# Mutating an antibody Fv against GroES

The starting design was an antibody Fv that sat against a eukaryotic GroES protein, reaching it through the three CDR loops of its heavy chain.

Target sequence: MAKRLIPLLDRVLVEKIVAPTKSVGGIILPESAVSKINEAKVLAVGPGRRAAQNGDLIPMGVKVGDSVLLPDYGGQKVDLGDKDKELFLYSDQEILGVVESN

Starting design: VH: QVQLQQSGPRLVRPSQTLSLTCAISGDSIKKEFVGWSWIRQSPSRGLEWLGRTEFLYGWSDDYAVSVKSRITVNPDTSRNQFTLQLNSVTPEDTALYYCARQRYVGTYFSWYFDYWGQGTLVTVSS VL: QSALTQPASVSGSPGQSITISCTGTSSDVGGGNSVSWYQQHPDKAPKVLLYEVNKRPSGVSSRFSGSKSGNTASLTISGLQAEDQADYHCSSNTRSGETVFGGGTKLTVL

All structures and effects on binding were computed, not measured. Binder residues are marked HC (heavy chain) or LC (light chain), and unmarked residues belong to the target. Numbering is sequential along each chain.

In CDR-H1, HC Glu32 formed a salt bridge with Lys41, while HC Phe33 lay against Lys41, Leu43, Val64 and Gly65. In CDR-H2, HC Glu54 paired with Arg4, HC Leu56 met Leu43, and HC Tyr57 nestled among Arg4, Leu13, Leu43, Leu80, Lys85 and Leu87. CDR-H3 covered Ile6, Gly46, Pro47 and Val64.

## HC S60F

The HC S60F mutant, modelled in complex with the target, was seemingly a far stronger binder than the starting design. The serine, in CDR-H2, had only grazed the target's N-terminus, whereas phenylalanine lay along Ala2, Lys3 and Arg4. Lysine and arginine have hydrocarbon stems beneath their charged tips, so the ring probably buried surface that serine could not reach. The mutation was kept.

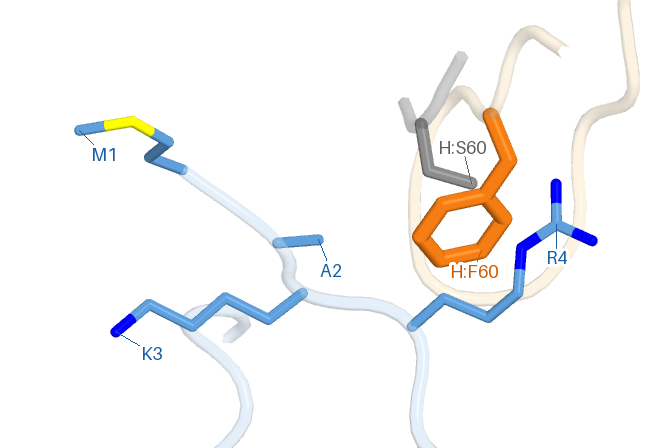
HC S60F, with the old side chain gray, the new one orange, and target Met1, Ala2, Lys3 and Arg4 blue. Only one of the repeated predictions is pictured each time, with dashes for its possible hydrogen bonds; the text counts only contacts that most of the models share.

## HC E54D and LC G97L

The thing to know about HC E54D with LC G97L is that the pair strengthened the predicted interaction. The shorter acid preserved the salt bridge to Arg4. In CDR-L3, leucine reached Arg4 and Ile6, where glycine had made no lasting contact. Added nonpolar contact is a plausible cause, although neither mutation was tested alone. Both joined the best design so far.

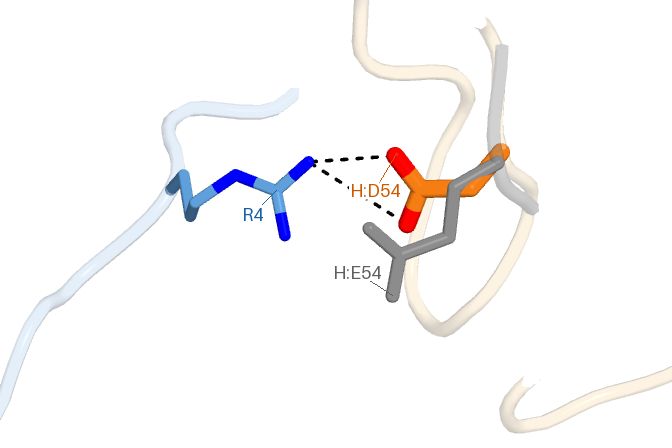
HC E54D beside target Arg4.

## HC Y57F, HC Y104E and LC L97F

The binder was next modified through HC Y57F, HC Y104E and LC L97F, and its predicted affinity fell. Removing the hydroxyl of HC Tyr57 cost a hydrogen bond to the Leu5 backbone. HC Glu104 still met Val64, and LC Phe97 still met Arg4 and Ile6. The lost bond may have contributed, but this mutant could not separate the effects. It was set aside.

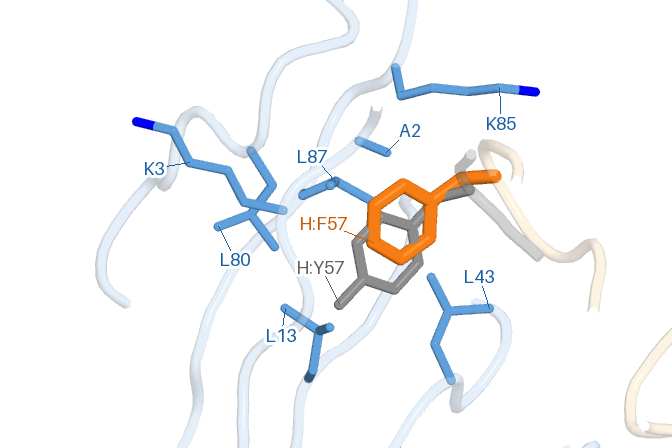
HC Y57F among target Ala2, Leu13, Leu43, Leu80, Lys85 and Leu87.

## HC F60W and HC Y108L

Modelled on the target, the mutant carrying HC F60W and HC Y108L appeared to bind more weakly than the best design so far. Tryptophan retained Lys3 and Arg4 but lost Ala2. In CDR-H3, leucine exchanged the tyrosine's contacts with Gly46 and Pro47 for contact with Ile6 and a backbone hydrogen bond to Val45. Aromatic rings often stack well on proline, so either substitution could have spoiled a close fit.

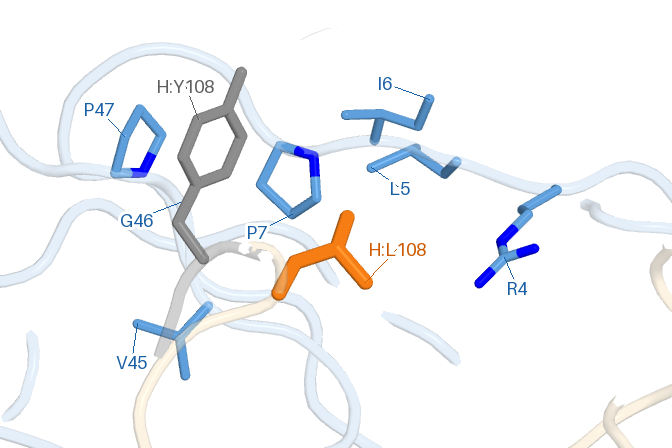
HC Y108L near target Ile6, Val45, Gly46 and Pro47.

## HC E32D, HC F60S and HC Y104R

Together, HC E32D, HC F60S and HC Y104R greatly weakened the computed interaction. HC Asp32 kept the salt bridge to Lys41, and HC Arg104 traded contact with Val64 for a hydrogen bond to the Leu43 backbone. HC Ser60 merely brushed Arg4. Since this reversed the first mutation, losing the ring along the N-terminus was the likeliest cause.

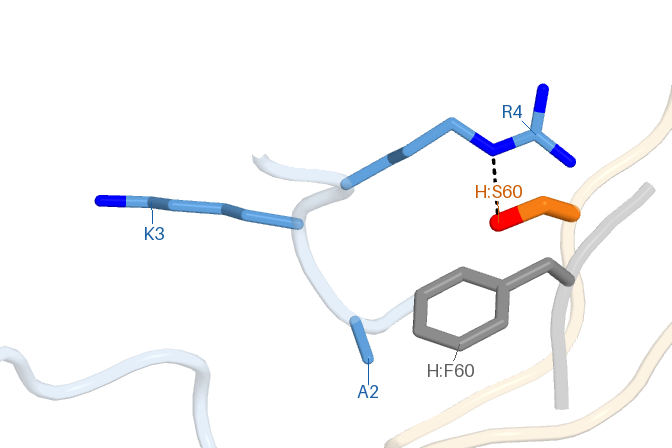
HC F60S beside target Ala2, Lys3 and Arg4.

## HC F60Y, HC G106A and LC G31N

With HC F60Y, HC G106A and LC G31N, predicted affinity fell steeply. Tyrosine preserved the ring's contacts and added a hydrogen bond to the Lys3 backbone, while LC Asn31 gained one to Arg50. HC Ala106, however, lost the backbone hydrogen bond that glycine had made with Val64. A methyl group may have prevented that close approach, though its effect was not isolated.

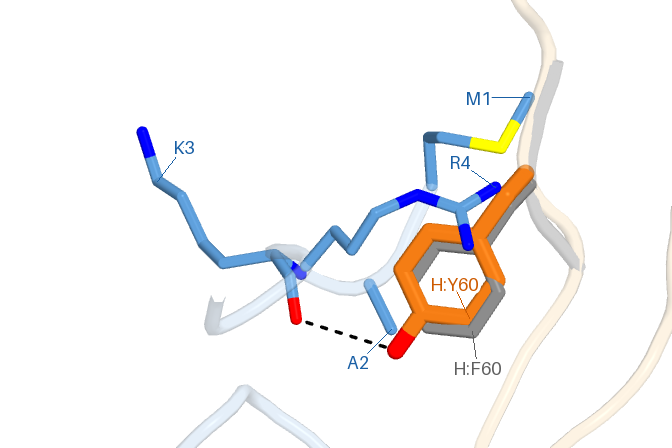
HC F60Y beside target Met1, Ala2, Lys3 and Arg4.

## HC Y57F

The HC Y57F mutant was, in the model, a weaker binder than the best design so far. The ring stayed against Leu13, Leu43 and Leu80 but lost Lys85, Leu87 and the hydrogen bond to the Leu5 backbone. Neighbouring HC Leu56 also left Leu43. The hydroxyl therefore seemed to supply both a polar anchor and a means of positioning the ring.

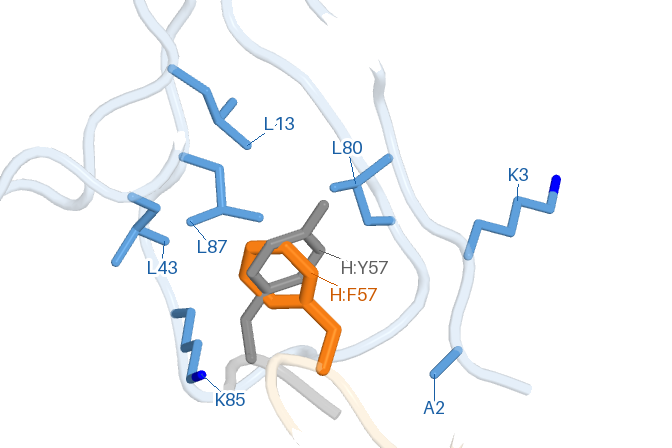
HC Y57F among target Leu13, Leu43, Leu80, Lys85 and Leu87.

## HC Y57D

The main point about HC Y57D is that it severely weakened the predicted interaction. The mutant could not be placed reliably on the target, so its contacts were unknown. On chemical grounds, a short, charged aspartate would be a poor substitute for a ring surrounded by leucines, because burying a charge means stripping away its water.

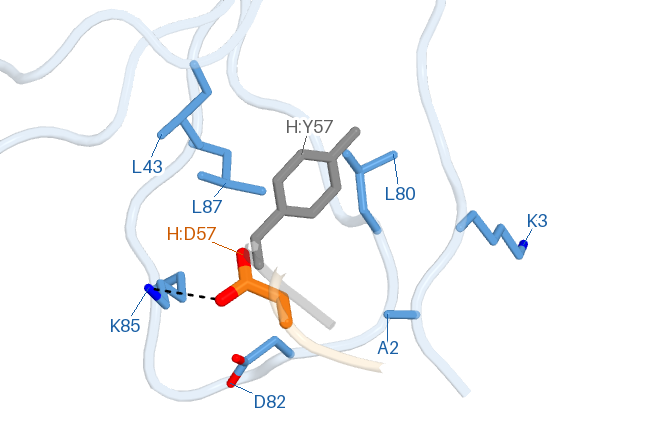
HC Y57D with target Leu43, Leu80, Asp82, Lys85 and Leu87.

## HC Y57F and HC F60N

When HC Y57F was combined with HC F60N, computed affinity dropped sharply. HC Phe57 held only Leu13 and Leu43, without the bond to Leu5, and HC Asn60 retained Arg4 but lost Ala2 and Lys3. The decline exceeded that of HC Y57F alone, suggesting that a small amide could not replace the ring of HC Phe60.

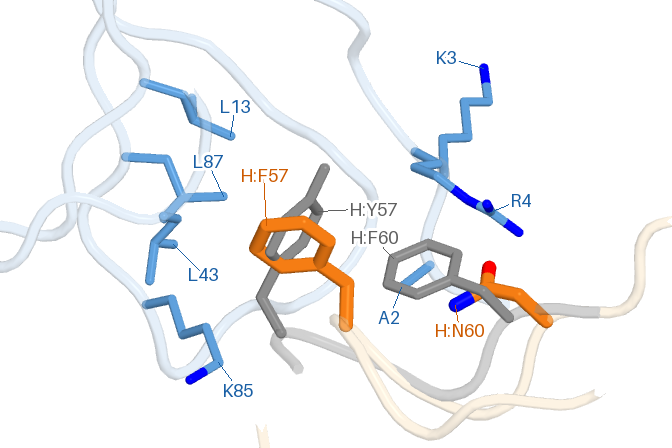
HC Y57F and HC F60N with target Ala2, Lys3, Arg4, Leu13 and Leu43.

## HC E32D, HC Y57F and HC F60N

The mutant bearing HC E32D, HC Y57F and HC F60N was modelled as a far weaker binder than the best design so far. It repeated the preceding pair and also shortened the acid that had faced Lys41. No dependable binding arrangement emerged, so contacts could not explain the result, but the pair had already fared very poorly without HC E32D.

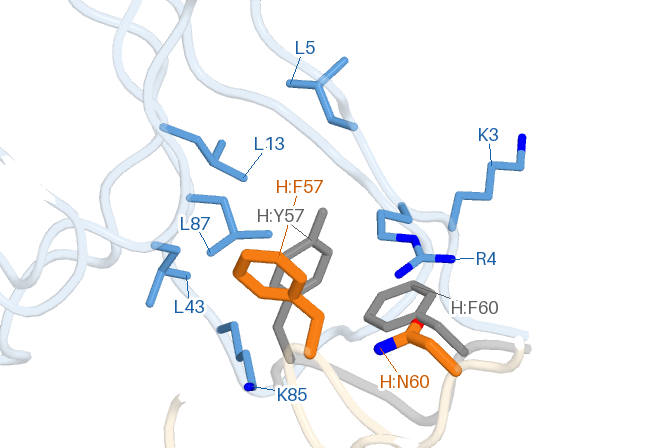
HC Y57F and HC F60N with target Lys3, Arg4, Leu5, Leu13 and Leu43.

## HC I29V, HC D54E and HC Y104Q

As a set, HC I29V, HC D54E and HC Y104Q strengthened the predicted interaction. HC position 29 made no persistent target contact before or after, the restored HC Glu54 still paired with Arg4, and HC Gln104 met Val64 as tyrosine had. Elsewhere, HC Tyr57 left Leu43 and gained Ala2 and Lys3, including a hydrogen bond to the Lys3 backbone. Contacts at the mutated sites did not explain the gain, which may have been indirect. All three mutations were carried forward.

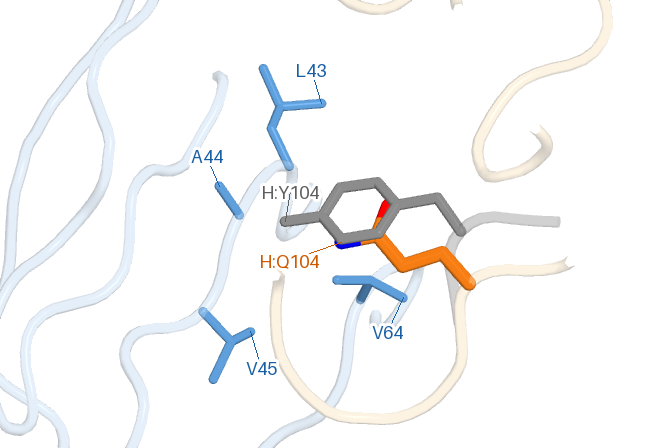
HC Y104Q near target Leu43, Ala44, Val45 and Val64.

## HC F60E and HC T107Y

This design was then altered through HC F60E and HC T107Y, and its expected affinity plunged. The complex was too uncertain to assign contacts. Glutamate removed the ring lying along the N-terminus, while tyrosine introduced bulk where HC Thr107 had fitted against Val45 and Gly46. Either could have been responsible, and neither was kept.

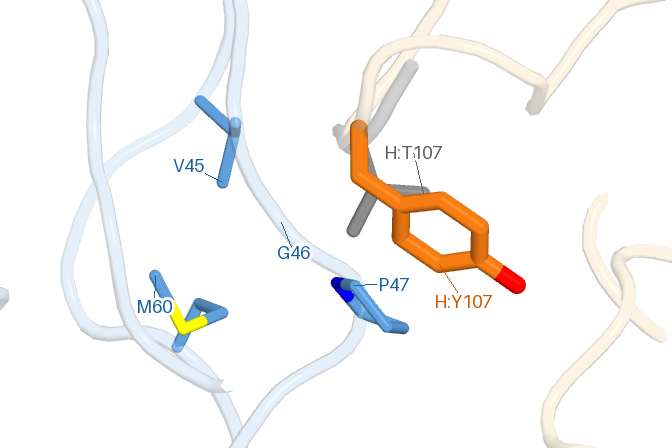
HC T107Y with target Val45, Gly46, Pro47 and Met60.

## HC F60H

In the modelled complex, the HC F60H mutant seemed a weaker binder than the best design so far. Histidine kept Ala2 and Arg4 but lost Lys3. The salt bridge from HC Glu54 to Arg4 also disappeared, as did the hydrogen bond from HC Tyr57 to Lys3. A smaller, more polar ring apparently supported this stretch of the target less well.

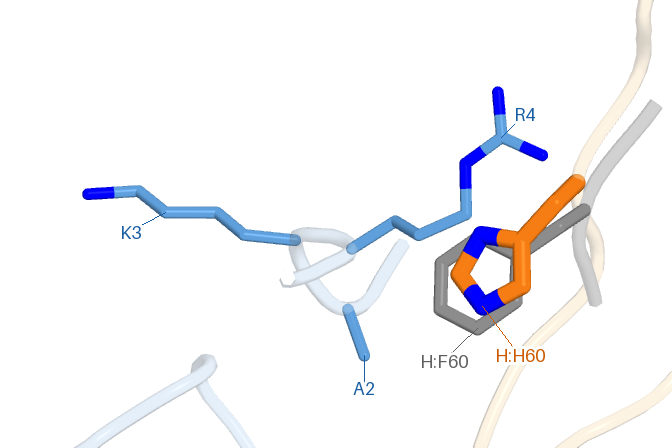
HC F60H beside target Ala2, Lys3 and Arg4.

## HC G58F and LC L97W

What matters about HC G58F with LC L97W is that the pair greatly weakened the computed interaction. Locally, both gained contact: phenylalanine rested on Ala2, which glycine had only skimmed, and tryptophan reached Arg4 as well as Ile6. Yet Arg4 lost its hydrogen bonds to HC Tyr108 and the HC Asp61 backbone. The added bulk may have disturbed the arrangement around that arginine.

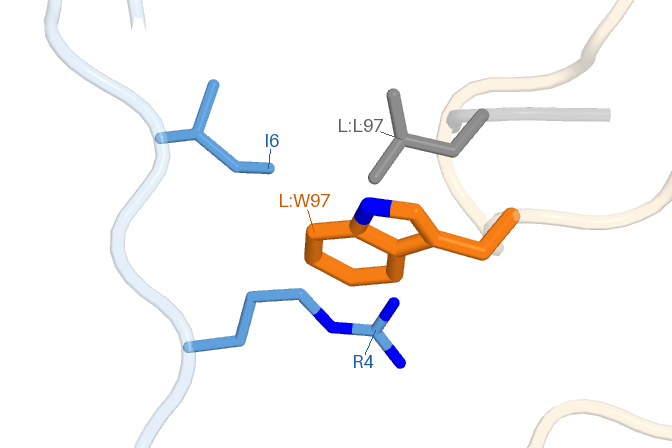
LC L97W beside target Arg4 and Ile6.

## HC L56F, HC Q104K and LC G30Y

Introducing HC L56F, HC Q104K and LC G30Y lowered predicted affinity by a wide margin. HC Phe56 extended beyond Leu43 to Arg4 and Leu13, and LC Tyr30 made a new contact with Pro47. However, HC Lys104 scarcely reached Val64, and HC Tyr57 lost Ala2 and Lys3. The larger HC Phe56 may have crowded its neighbour, though the other mutations could also have contributed.

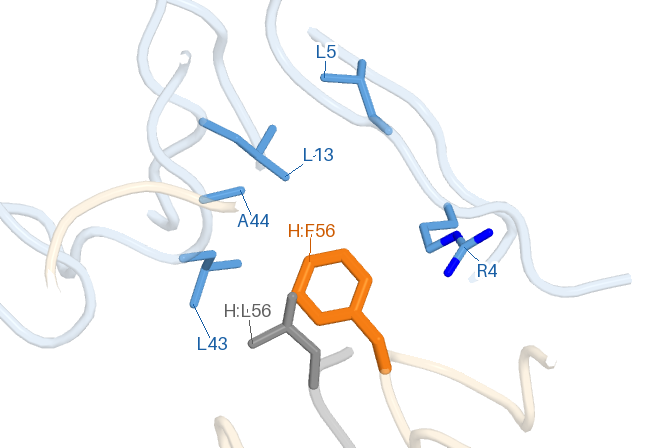
HC L56F near target Arg4, Leu5, Leu13, Leu43 and Ala44.

## HC E32T and HC Y57N

The mutant with HC E32T and HC Y57N, modelled against the target, appeared to be a weaker binder. Uncharged threonine gave up the salt bridge to Lys41. Asparagine made hydrogen bonds to the Lys3 and Leu80 backbones but lost the tyrosine's nonpolar contacts and its bond to Leu5. These polar contacts presumably could not make up for the combined losses.

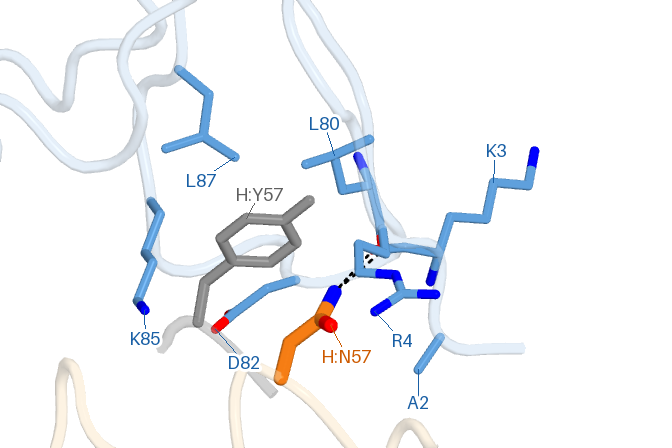
HC Y57N among target Ala2, Lys3, Leu80, Asp82, Lys85 and Leu87.

## HC F33K and HC F109R

The joint effect of HC F33K and HC F109R was a much weaker predicted interaction. Lysine stayed on Val64 and Gly65 but lost Leu43, and arginine found no stable partner where phenylalanine had covered Ile6 and Pro47. Both mutations put charge opposite nonpolar surface, a likely penalty whose division between the sites remained unknown.

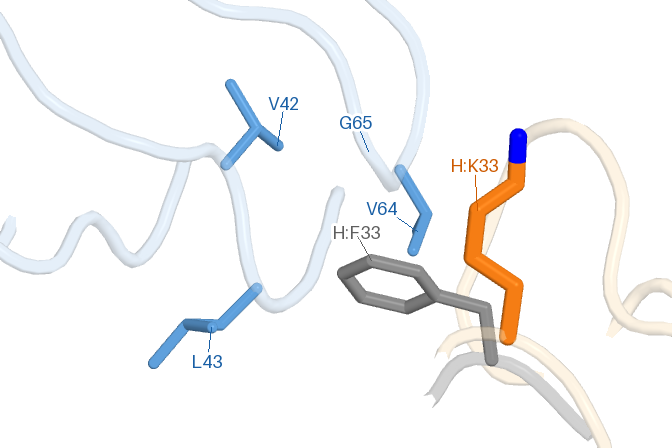
HC F33K near target Val42, Leu43, Val64 and Gly65.

## HC L56T, HC T107S and LC L97I

After modification through HC L56T, HC T107S and LC L97I, the binder's predicted affinity fell. HC Thr56 hardly reached Leu43, and HC Ser107 kept Val45 but lost Gly46, while LC Ile97 preserved contact with Ile6. The smaller HC side chains may have loosened the fit, although none of the mutations was tested alone.

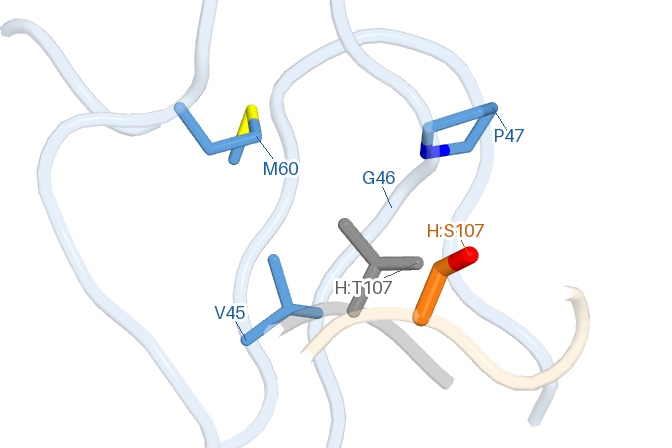
HC T107S near target Val45, Gly46, Pro47 and Met60.

## The resulting design and its interface

The best design overall carried HC I29V, HC S60F, HC Y104Q and LC G97L, with HC position 54 back at its original glutamate. It was predicted to bind far better than the starting design, and its interface was modelled with confidence.

Final design: VH: QVQLQQSGPRLVRPSQTLSLTCAISGDSVKKEFVGWSWIRQSPSRGLEWLGRTEFLYGWFDDYAVSVKSRITVNPDTSRNQFTLQLNSVTPEDTALYYCARQRQVGTYFSWYFDYWGQGTLVTVSS VL: QSALTQPASVSGSPGQSITISCTGTSSDVGGGNSVSWYQQHPDKAPKVLLYEVNKRPSGVSSRFSGSKSGNTASLTISGLQAEDQADYHCSSNTRSLETVFGGGTKLTVL

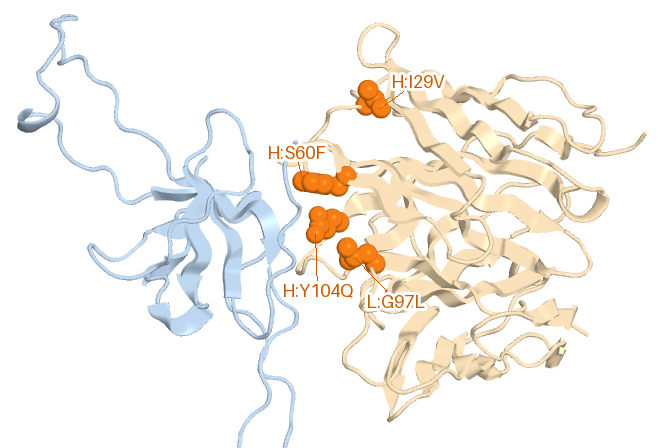
The whole final complex, with the target pale blue, the binder pale orange and side chains that differ from the start as orange spheres.

The predictions most clearly favored two aromatic residues in CDR-H2. HC position 60 did best with phenylalanine along Ala2, Lys3 and Arg4. HC position 57 did best with tyrosine, which offered a ring to the target's leucines and a hydroxyl to its backbone.

Other preferences rested on combined mutations and were less certain. They included acids at HC 32 and 54 facing Lys41 and Arg4, leucines at HC 56 and LC 97, and aromatic rings at HC 33, 108 and 109. In CDR-H3, the favored design also placed HC Gln104 and HC Gly106 against Val64, and HC Thr107 against Val45 and Gly46.

The predictions argued against replacing the interface rings with small or charged side chains, trimming side chains that already fitted, and adding further bulk around Arg4. New contacts often came with a worse prediction when established ones were lost.